# A helical minibinder against a bacterial DUF2591 domain-containing protein

Target sequence: MGWEMHITRAESWSESETQPIGSEEWVQRVNQDEELAFDRRNGEFYALWKGQETCWLEWRDGEIYSKSPAEPLYCKMLEIAATLKAQVRDDDDRLYLLPGDLLNPSWATPEAKPSLMQKITGFFKK

Starting minibinder: VELLERLVERALRATLYYRYVYYAYVDNPNATIAERRYWRRRFKRAVRTYNRVRRALRAARRQ

In silico complex, binder last:
């Protein structure tokens, strides 16, 4: 099981329509990036990163999202967010700023509830 | 305040339920694009409701 990661201008990904990334902004961003290409079989705004079917990004309702991005795609999402003046957030709207935040989010503390990503990290470390 | 606390709890449970269902459709290779989009909309709606009732509770506690 994994989590969606969102590129959004809103404080909550669920409210991206109030501060939208335009579909035309997304199309332009994909067309200007040699690593991204639309895969129209999966919808008008569905793109693959480096031609890999597991590395997808889709724009819908004013945001761009993917599910359970591995660190390379997550870092690409940080890059895309910066160029679109947006931020990366998870399903709980937790803010991700740095490459290291995927495993050790800067907002996490010993007293904070751990994210699913932190629990997954704990299970895989031996 | 008590009613709002109960609504927040119910909205959280709904959010967790719709997240579970949506992800099951995302992981299902036989799910259609329409099915995935339907359940994503339901999940998004649940998240919005949860955020709204939490904001309402926070505002009510300040009064």
């Amino acid at each position: 099981m994994g989590w969606e990661m969102h590129i959004t201008r809103a404080e909550s990904w669920s409210e991206s329509e109030t501060q939208p990334i335009g579909s035309e902004e997304w199309v332009q961003r994909v067309n200007q990036d040699e690593e991204l290409a639309f895969d129209r079989r999966n919808g008008e705004f569905y793109a693959l990163w480096k031609g890999q079917e597991t590395c997808w990004l889709e724009w819908r309702d004013g945001e761009i999202y993917s599910k359970s991005p591995a660190e390379p795609l997550y870092c690409k999402m940080l890059e895309i967010a910066a160029t679109l003046k947006a931020q990366v957030r998870d399903d709980d709207d937790r803010l991700y700023l740095l490459p290291g935040d995927l495993l050790n989010p800067s907002w996490a503390t010993p007293e904070a509830k751990p994210s699913l990503m932190q629990k997954i990290t704990g299970f895989f470390k031996k | 305040v008590e009613l709002l606390e109960r609504l927040v709890e119910r909205a959280l449970r709904a959010t967790l339920y719709y997240r579970y269902v949506y992800y099951a459709y995302v992981d299902n290779p036989n799910a259609t694009i329409a099915e995935r989009r339907y359940w994503r909309r339901r999940f998004k709606r649940a998240v919005r409701t949860y955020n709204r009732v939490r904001r309402a509770l926070r505002a009510a506690r300040r009064q």

All structures and outcomes here come from a prediction model rather than from measurement, and real binding may differ.

## The second helix and the loop around target Trp13

The first design, K44V, ranked about level with the starting sequence, which remained the baseline. Binder Lys44 had packed against target Trp13 and Ser14 and formed a salt bridge with Asp61. Valine kept the packing without the charge pair, suggesting that this bridge was dispensable.

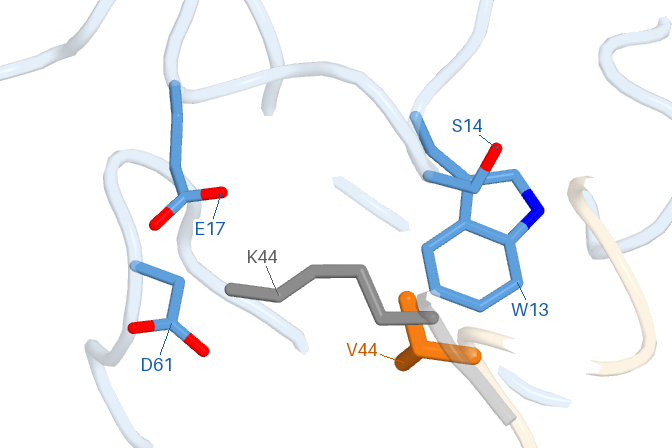
K44V beside target Trp13, Ser14, Glu17 and Asp61, with the old side chain gray, the new one orange and target residues blue. In every panel, a dashed line is a polar contact in that particular model; the discussion ignores those that don't recur across predictions.

With V47K, the modelled interface improved greatly, and this became the baseline. Like the valine, the lysine lay against target Trp13 and Ser14, but it also reached the backbone of Asp91 with a hydrogen bond and formed a salt bridge with Asp93. Lysine probably suited the site because its hydrocarbon stem could pack while its charged tip met the acidic loop. Binder Asn51 also gained hydrogen bonds to target Ser14 and Glu15.

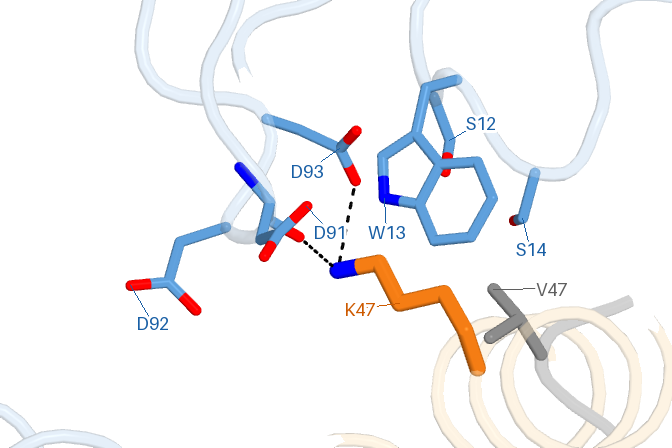
V47K with target Trp13, Ser14, Asp91 and Asp93.

K44N and K47L together gave a far poorer predicted binder. The model could no longer place it reliably, so there were no new contacts to interpret. The pair removed the lysines that had bridged to target Asp61 and Asp93. Since position 44 had tolerated valine, I suspect the loss of Lys47, though this design did not separate them.

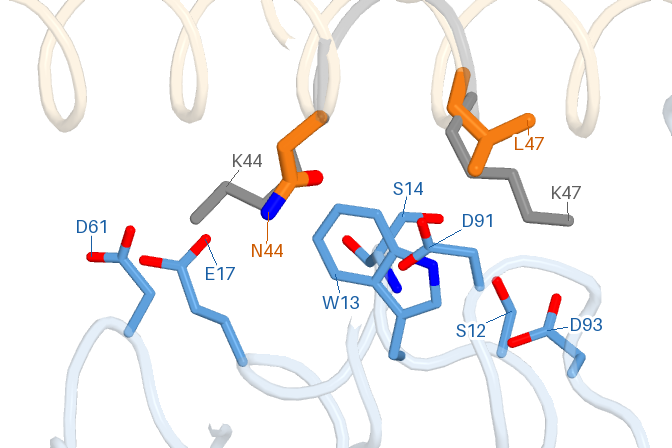
K44N and K47L with target Trp13, Ser14, Asp61, Asp91 and Asp93.

## The acidic patches and the target's N-terminus

R19E with A24V left the ranking essentially unchanged, and neither was kept. Binder Arg19 had packed on target Trp3 and Asp91 and paired with Asp92. Glutamate put a like charge near those aspartates with no apparent penalty, while position 24 made no lasting contact as either residue.

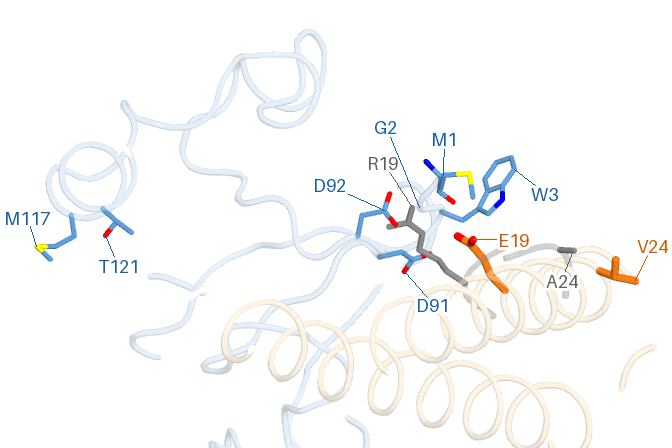
R19E and A24V with target Met1, Trp3, Asp91 and Asp92.

The design carrying R40A and R48H was predicted to bind far worse. Binder Arg40 had bridged target Glu4 and Glu63 while resting on Tyr65, whereas alanine only grazed Arg60. His48 kept the arginine's packing on target Glu15 but not on Ser14. The binder also shifted, and its Arg37 lost a salt bridge to target Glu58. Removing Arg40 from between the glutamates looked the more disruptive change, though it was not tested alone.

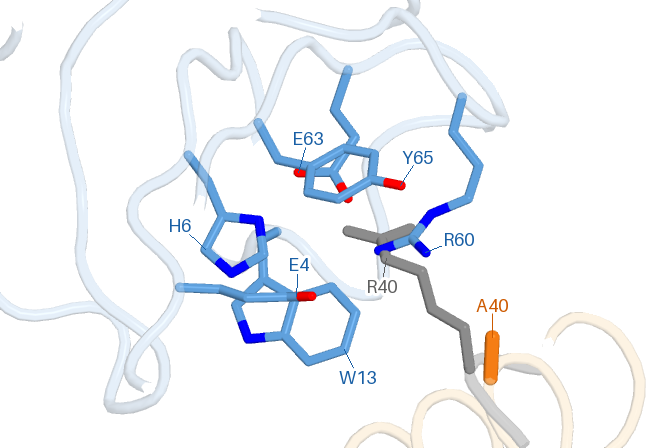
R40A with target Glu4, Arg60, Glu63 and Tyr65.

K47N ranked far lower than the baseline. Asparagine still packed on target Trp13 and Ser14, and even hydrogen-bonded to the serine, but the links to Asp91 and Asp93 were gone. Polarity alone seemed insufficient here: the position apparently needed length and positive charge.

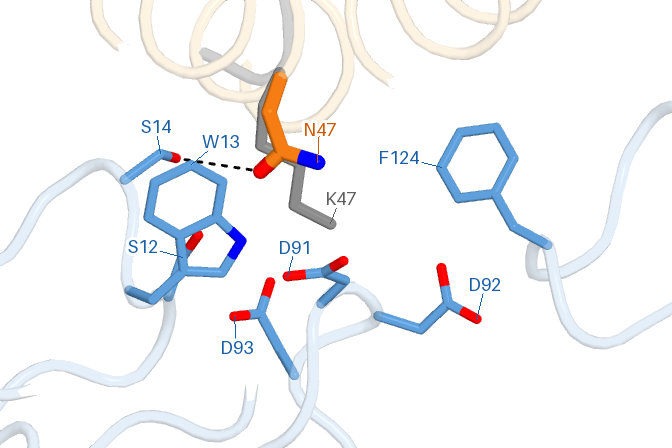
K47N with target Trp13, Ser14, Asp91 and Asp93.

When R13K was combined with R40M, the modelled interface deteriorated. Binder Arg13 had only brushed target Phe124, and lysine found no steady partner. Met40 packed on target Tyr65 and Trp13 but could not pair with Glu4 or Glu63. A long nonpolar chain thus seemed an incomplete substitute for arginine, assuming the peripheral mutation mattered little.

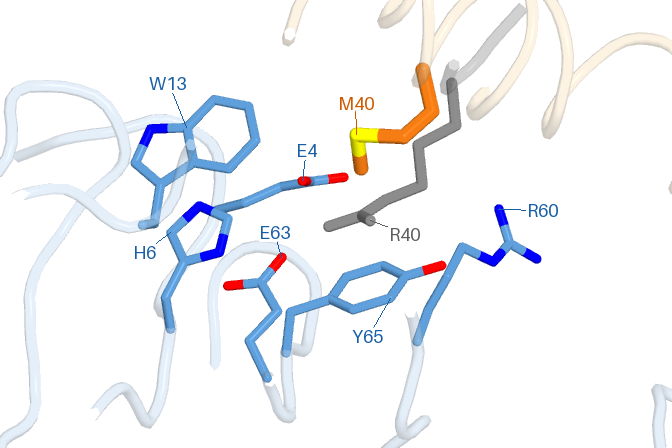
R40M with target Glu4, Trp13, Glu63 and Tyr65.

Y22I and Y23V produced a poorer predicted binder. Binder Tyr22 had packed on and hydrogen-bonded to target Glu4. Tyr23 had covered the target's Met1, Gly2, Trp3 and Lys67, with hydrogen bonds to Asp91 and the Glu4 backbone. In the shifted complex, Ile22 touched Trp3 and Val23 had no stable contact. The short branched residues lacked the tyrosines' reach and hydroxyls, which plausibly explained the decline.

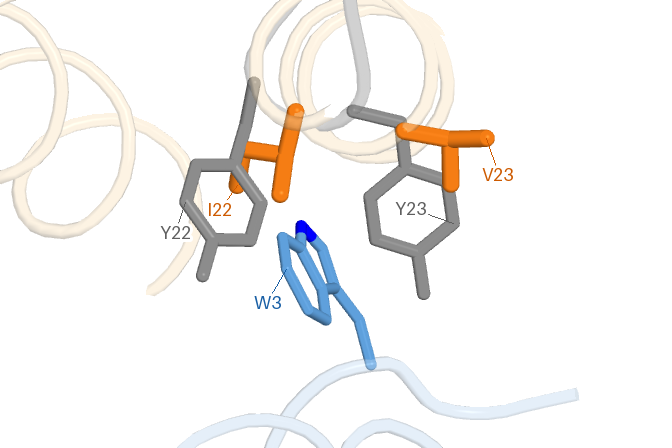
Y22I and Y23V near target Trp3, with the old binder superimposed on the new pose.

L16V with R19G made no real difference to the ranking and was not carried forward. Binder Leu16 had scarcely met target Met117, and valine packed on Ile120 instead. Glycine gave up Arg19's contacts with target Trp3, Asp91 and Asp92, again suggesting that they contributed little.

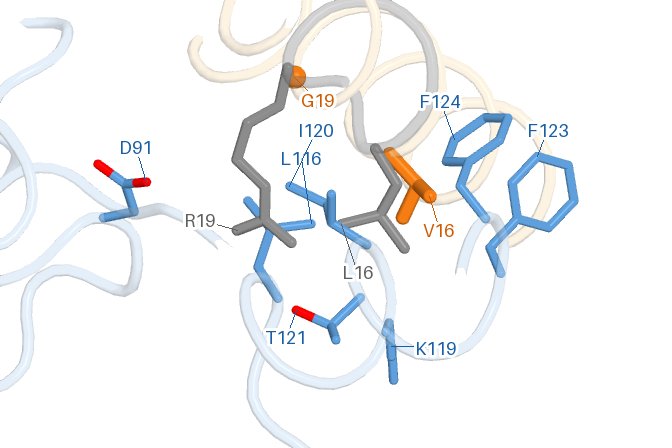
L16V and R19G with target Asp91, Leu116, Ile120 and Phe124.

## The binder's C-terminal end and target Glu15

R48H together with R55E was predicted to bind worse. His48 again touched target Glu15 but lost Ser14. Binder Arg55 had formed a salt bridge with Glu15, whereas glutamate made no steady contact, and binder Asn51 lost its hydrogen bond to Glu15 too. Reversing a charge near this acidic residue was a plausible cause, although the histidine may have contributed.

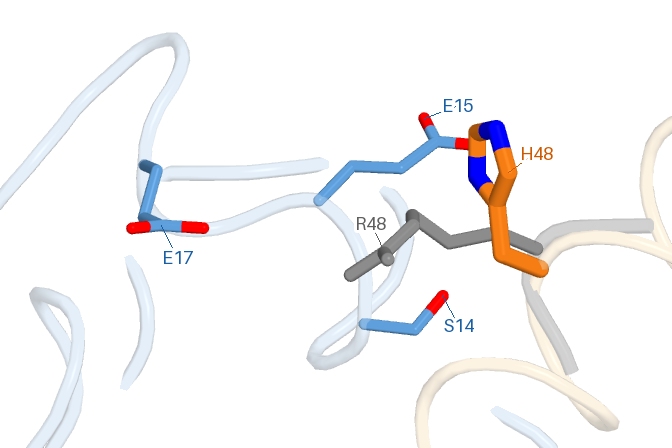
R48H with target Ser14, Glu15 and Glu17.

R48Q alone ranked about the same, so the baseline stood. Glutamine gave up the arginine's packing on target Glu15 but stayed against Ser14 and hydrogen-bonded to its backbone. Position 48 apparently did not require a positive charge.

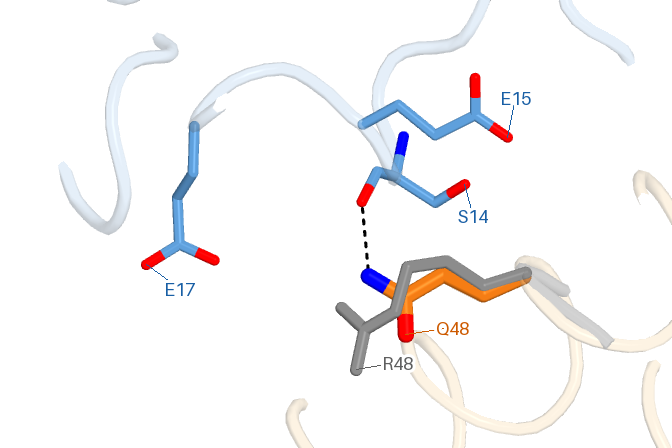
R48Q with target Ser14, Glu15 and Glu17.

## The target's strands and neighbouring loops

R37H and F43W yielded a better predicted binder, and both joined Lys47 in the baseline. Binder Arg37 had paired with target Glu58, but at the price of lying near the like-charged Arg60. Histidine, usually neutral, packed against and hydrogen-bonded to both, while binder Arg36 picked up a salt bridge to Glu58. Trp43 retained the phenylalanine's contacts with target Trp13 and Asp91, and its larger ring also reached Glu4 and His6. Relief of repulsion, broader packing or both could have accounted for the gain.

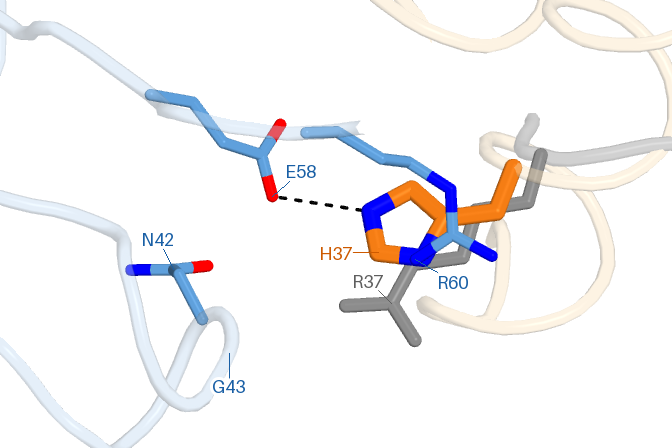
R37H with target Asn42, Gly43, Glu58 and Arg60.

The ranking held steady with K44R, which was not adopted. In the new baseline, binder Lys44 packed on target Trp13 and Ser14 and bridged to Glu17 and Asp61. Arginine kept the packing and the Glu17 bridge, but merely rested against Asp61, consistent with a tolerant position.

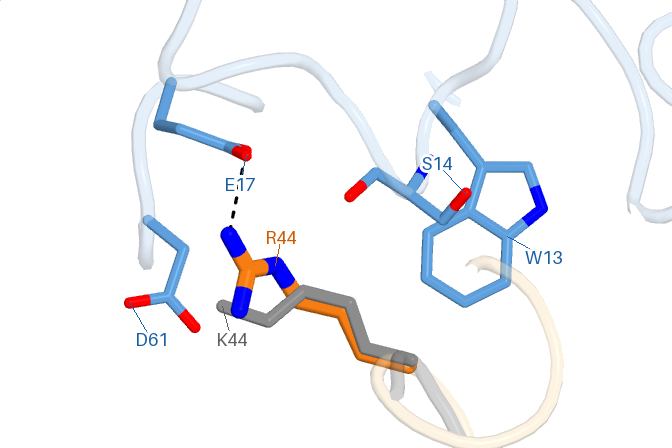
K44R with target Trp13, Ser14, Glu17 and Asp61.

With Y22F, the modelled interface deteriorated. The ring still packed on target Glu4, but without the hydroxyl it could not donate a hydrogen bond. Binder Tyr23 also lost contact with target Met1, as did binder Trp43 with target His6. This small change implied that the hydroxyl mattered, perhaps by holding the neighbouring rings in register.

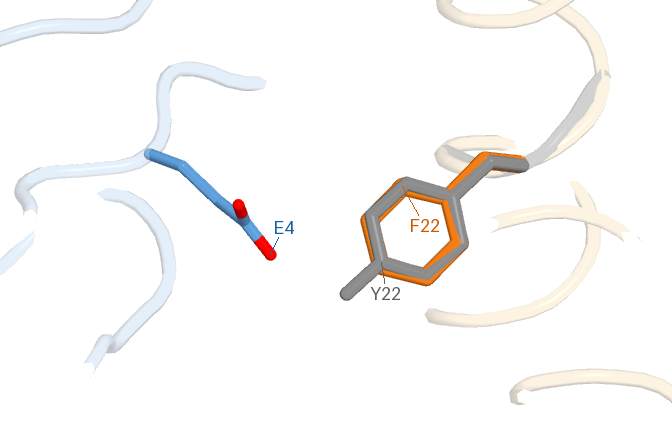
Y22F beside target Glu4, with the old binder superimposed on the new pose.

## The rim and centre of the interface

N51F ranked neither higher nor lower to any clear degree and was set aside. Binder Asn51 had hydrogen-bonded to target Ser12, Ser14 and Glu15, while phenylalanine packed against Glu11, Ser12 and Glu15. The added packing may have offset the lost polar contacts.

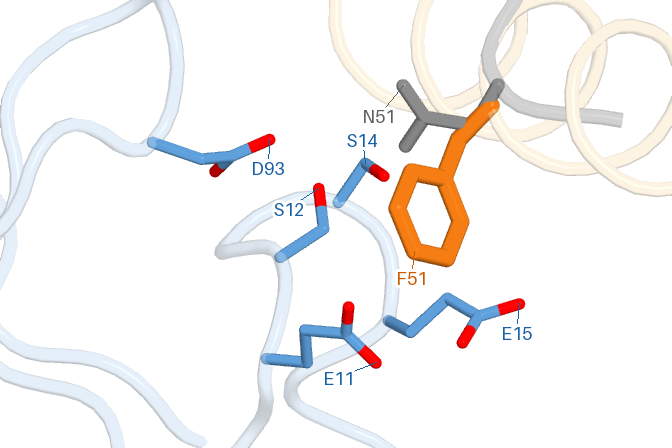
N51F with target Glu11, Ser12, Ser14 and Glu15.

Y20W was predicted to bind about as well as the baseline, which was retained. Binder Tyr20 had packed on target Met1, and the bulkier tryptophan found no lasting contact. That touch on the very end of the target chain seemed to be worth little.

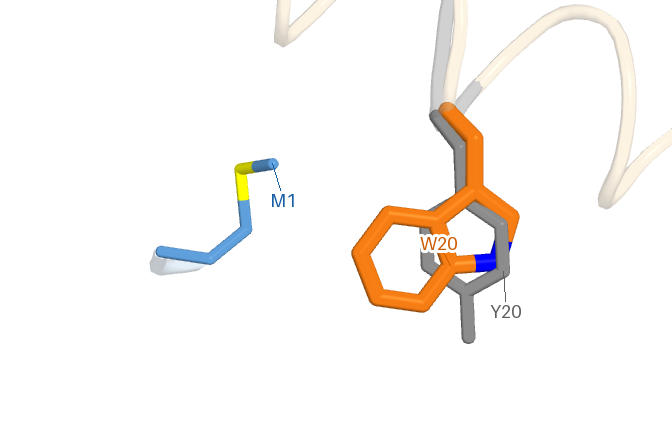
Y20W beside target Met1.

The combination of D27S and R40S ranked lower. Serine at binder position 27 lost the aspartate's salt bridge to target Lys67. Ser40 was left just skimming target Arg60, without the arginine's contacts to Glu4, Glu63 and Tyr65. Every design that replaced Arg40 had fared worse, which pointed to its importance, although each also carried another mutation.

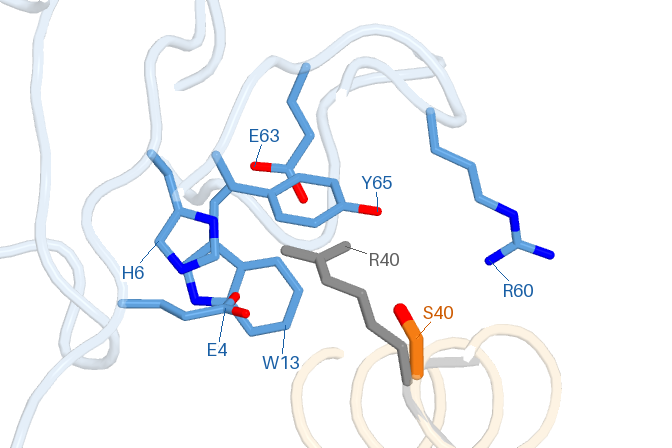
R40S with target Glu4, Arg60, Glu63 and Tyr65.

R19K with K44R left predicted binding about where it was, and neither was kept. Lys19 preserved the arginine's salt bridge to target Asp91. Arg44 kept the lysine's packing on target Trp13 and Ser14 and, this time, its bridges to both Glu17 and Asp61. Both swaps conserved charge and largely conserved contacts.

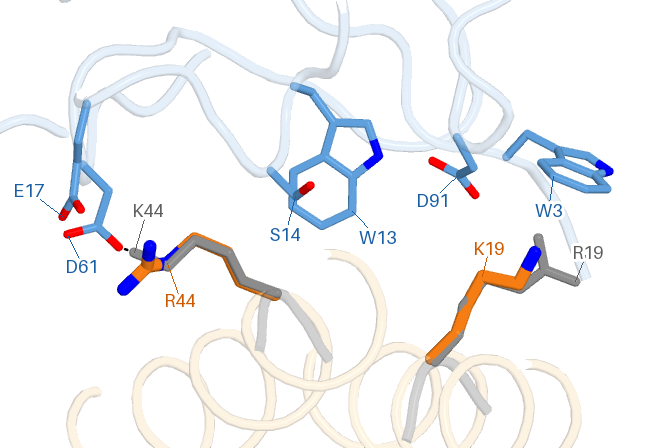
R19K and K44R with target Trp13, Ser14, Glu17, Asp61 and Asp91.

## What this target asks of a binder

The best design carried R37H, F43W and V47K. It ranked far higher than the starting sequence, and its interface was predicted with confidence.

Final sequence: VELLERLVERALRATLYYRYVYYAYVDNPNATIAERHYWRRRWKRAKRTYNRVRRALRAARRQ

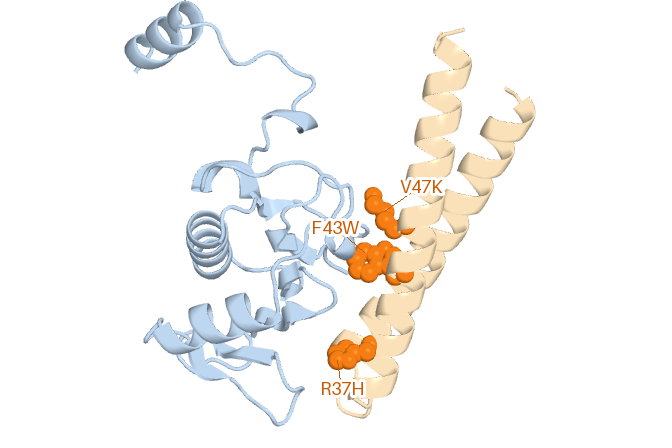
The whole final complex, with the target pale blue, the binder pale orange and side chains that differ from the start shown as orange spheres.

The predictions favored long, positively charged side chains aimed at particular acidic sites. The clearest case was binder Lys47, lying across target Trp13 and Ser14 to reach Asp91 and Asp93. Arg40 between target Glu4 and Glu63 also looked important, as, less certainly, did Arg55 near Glu15. On the first helix, the model preferred tyrosine at 22, with its hydroxyl on target Glu4, and probably at 23, against the N-terminus and Lys67. Histidine at 37, spanning target Glu58 and Arg60, and tryptophan at 43, spreading from Trp13 to His6, were favored as a pair.

Binder positions 19, 20, 44, 48 and 51 accepted some substitutions with no predicted gain or loss, so a modelled salt bridge or hydrogen bond was not always a necessary one. The predictions argued against uncharged residues at 47, removing the hydroxyl at 22 and shrinking both tyrosines. More tentatively, they disfavored neutral residues at 40, a negative charge at 55 and a positive charge at 37, next to target Arg60.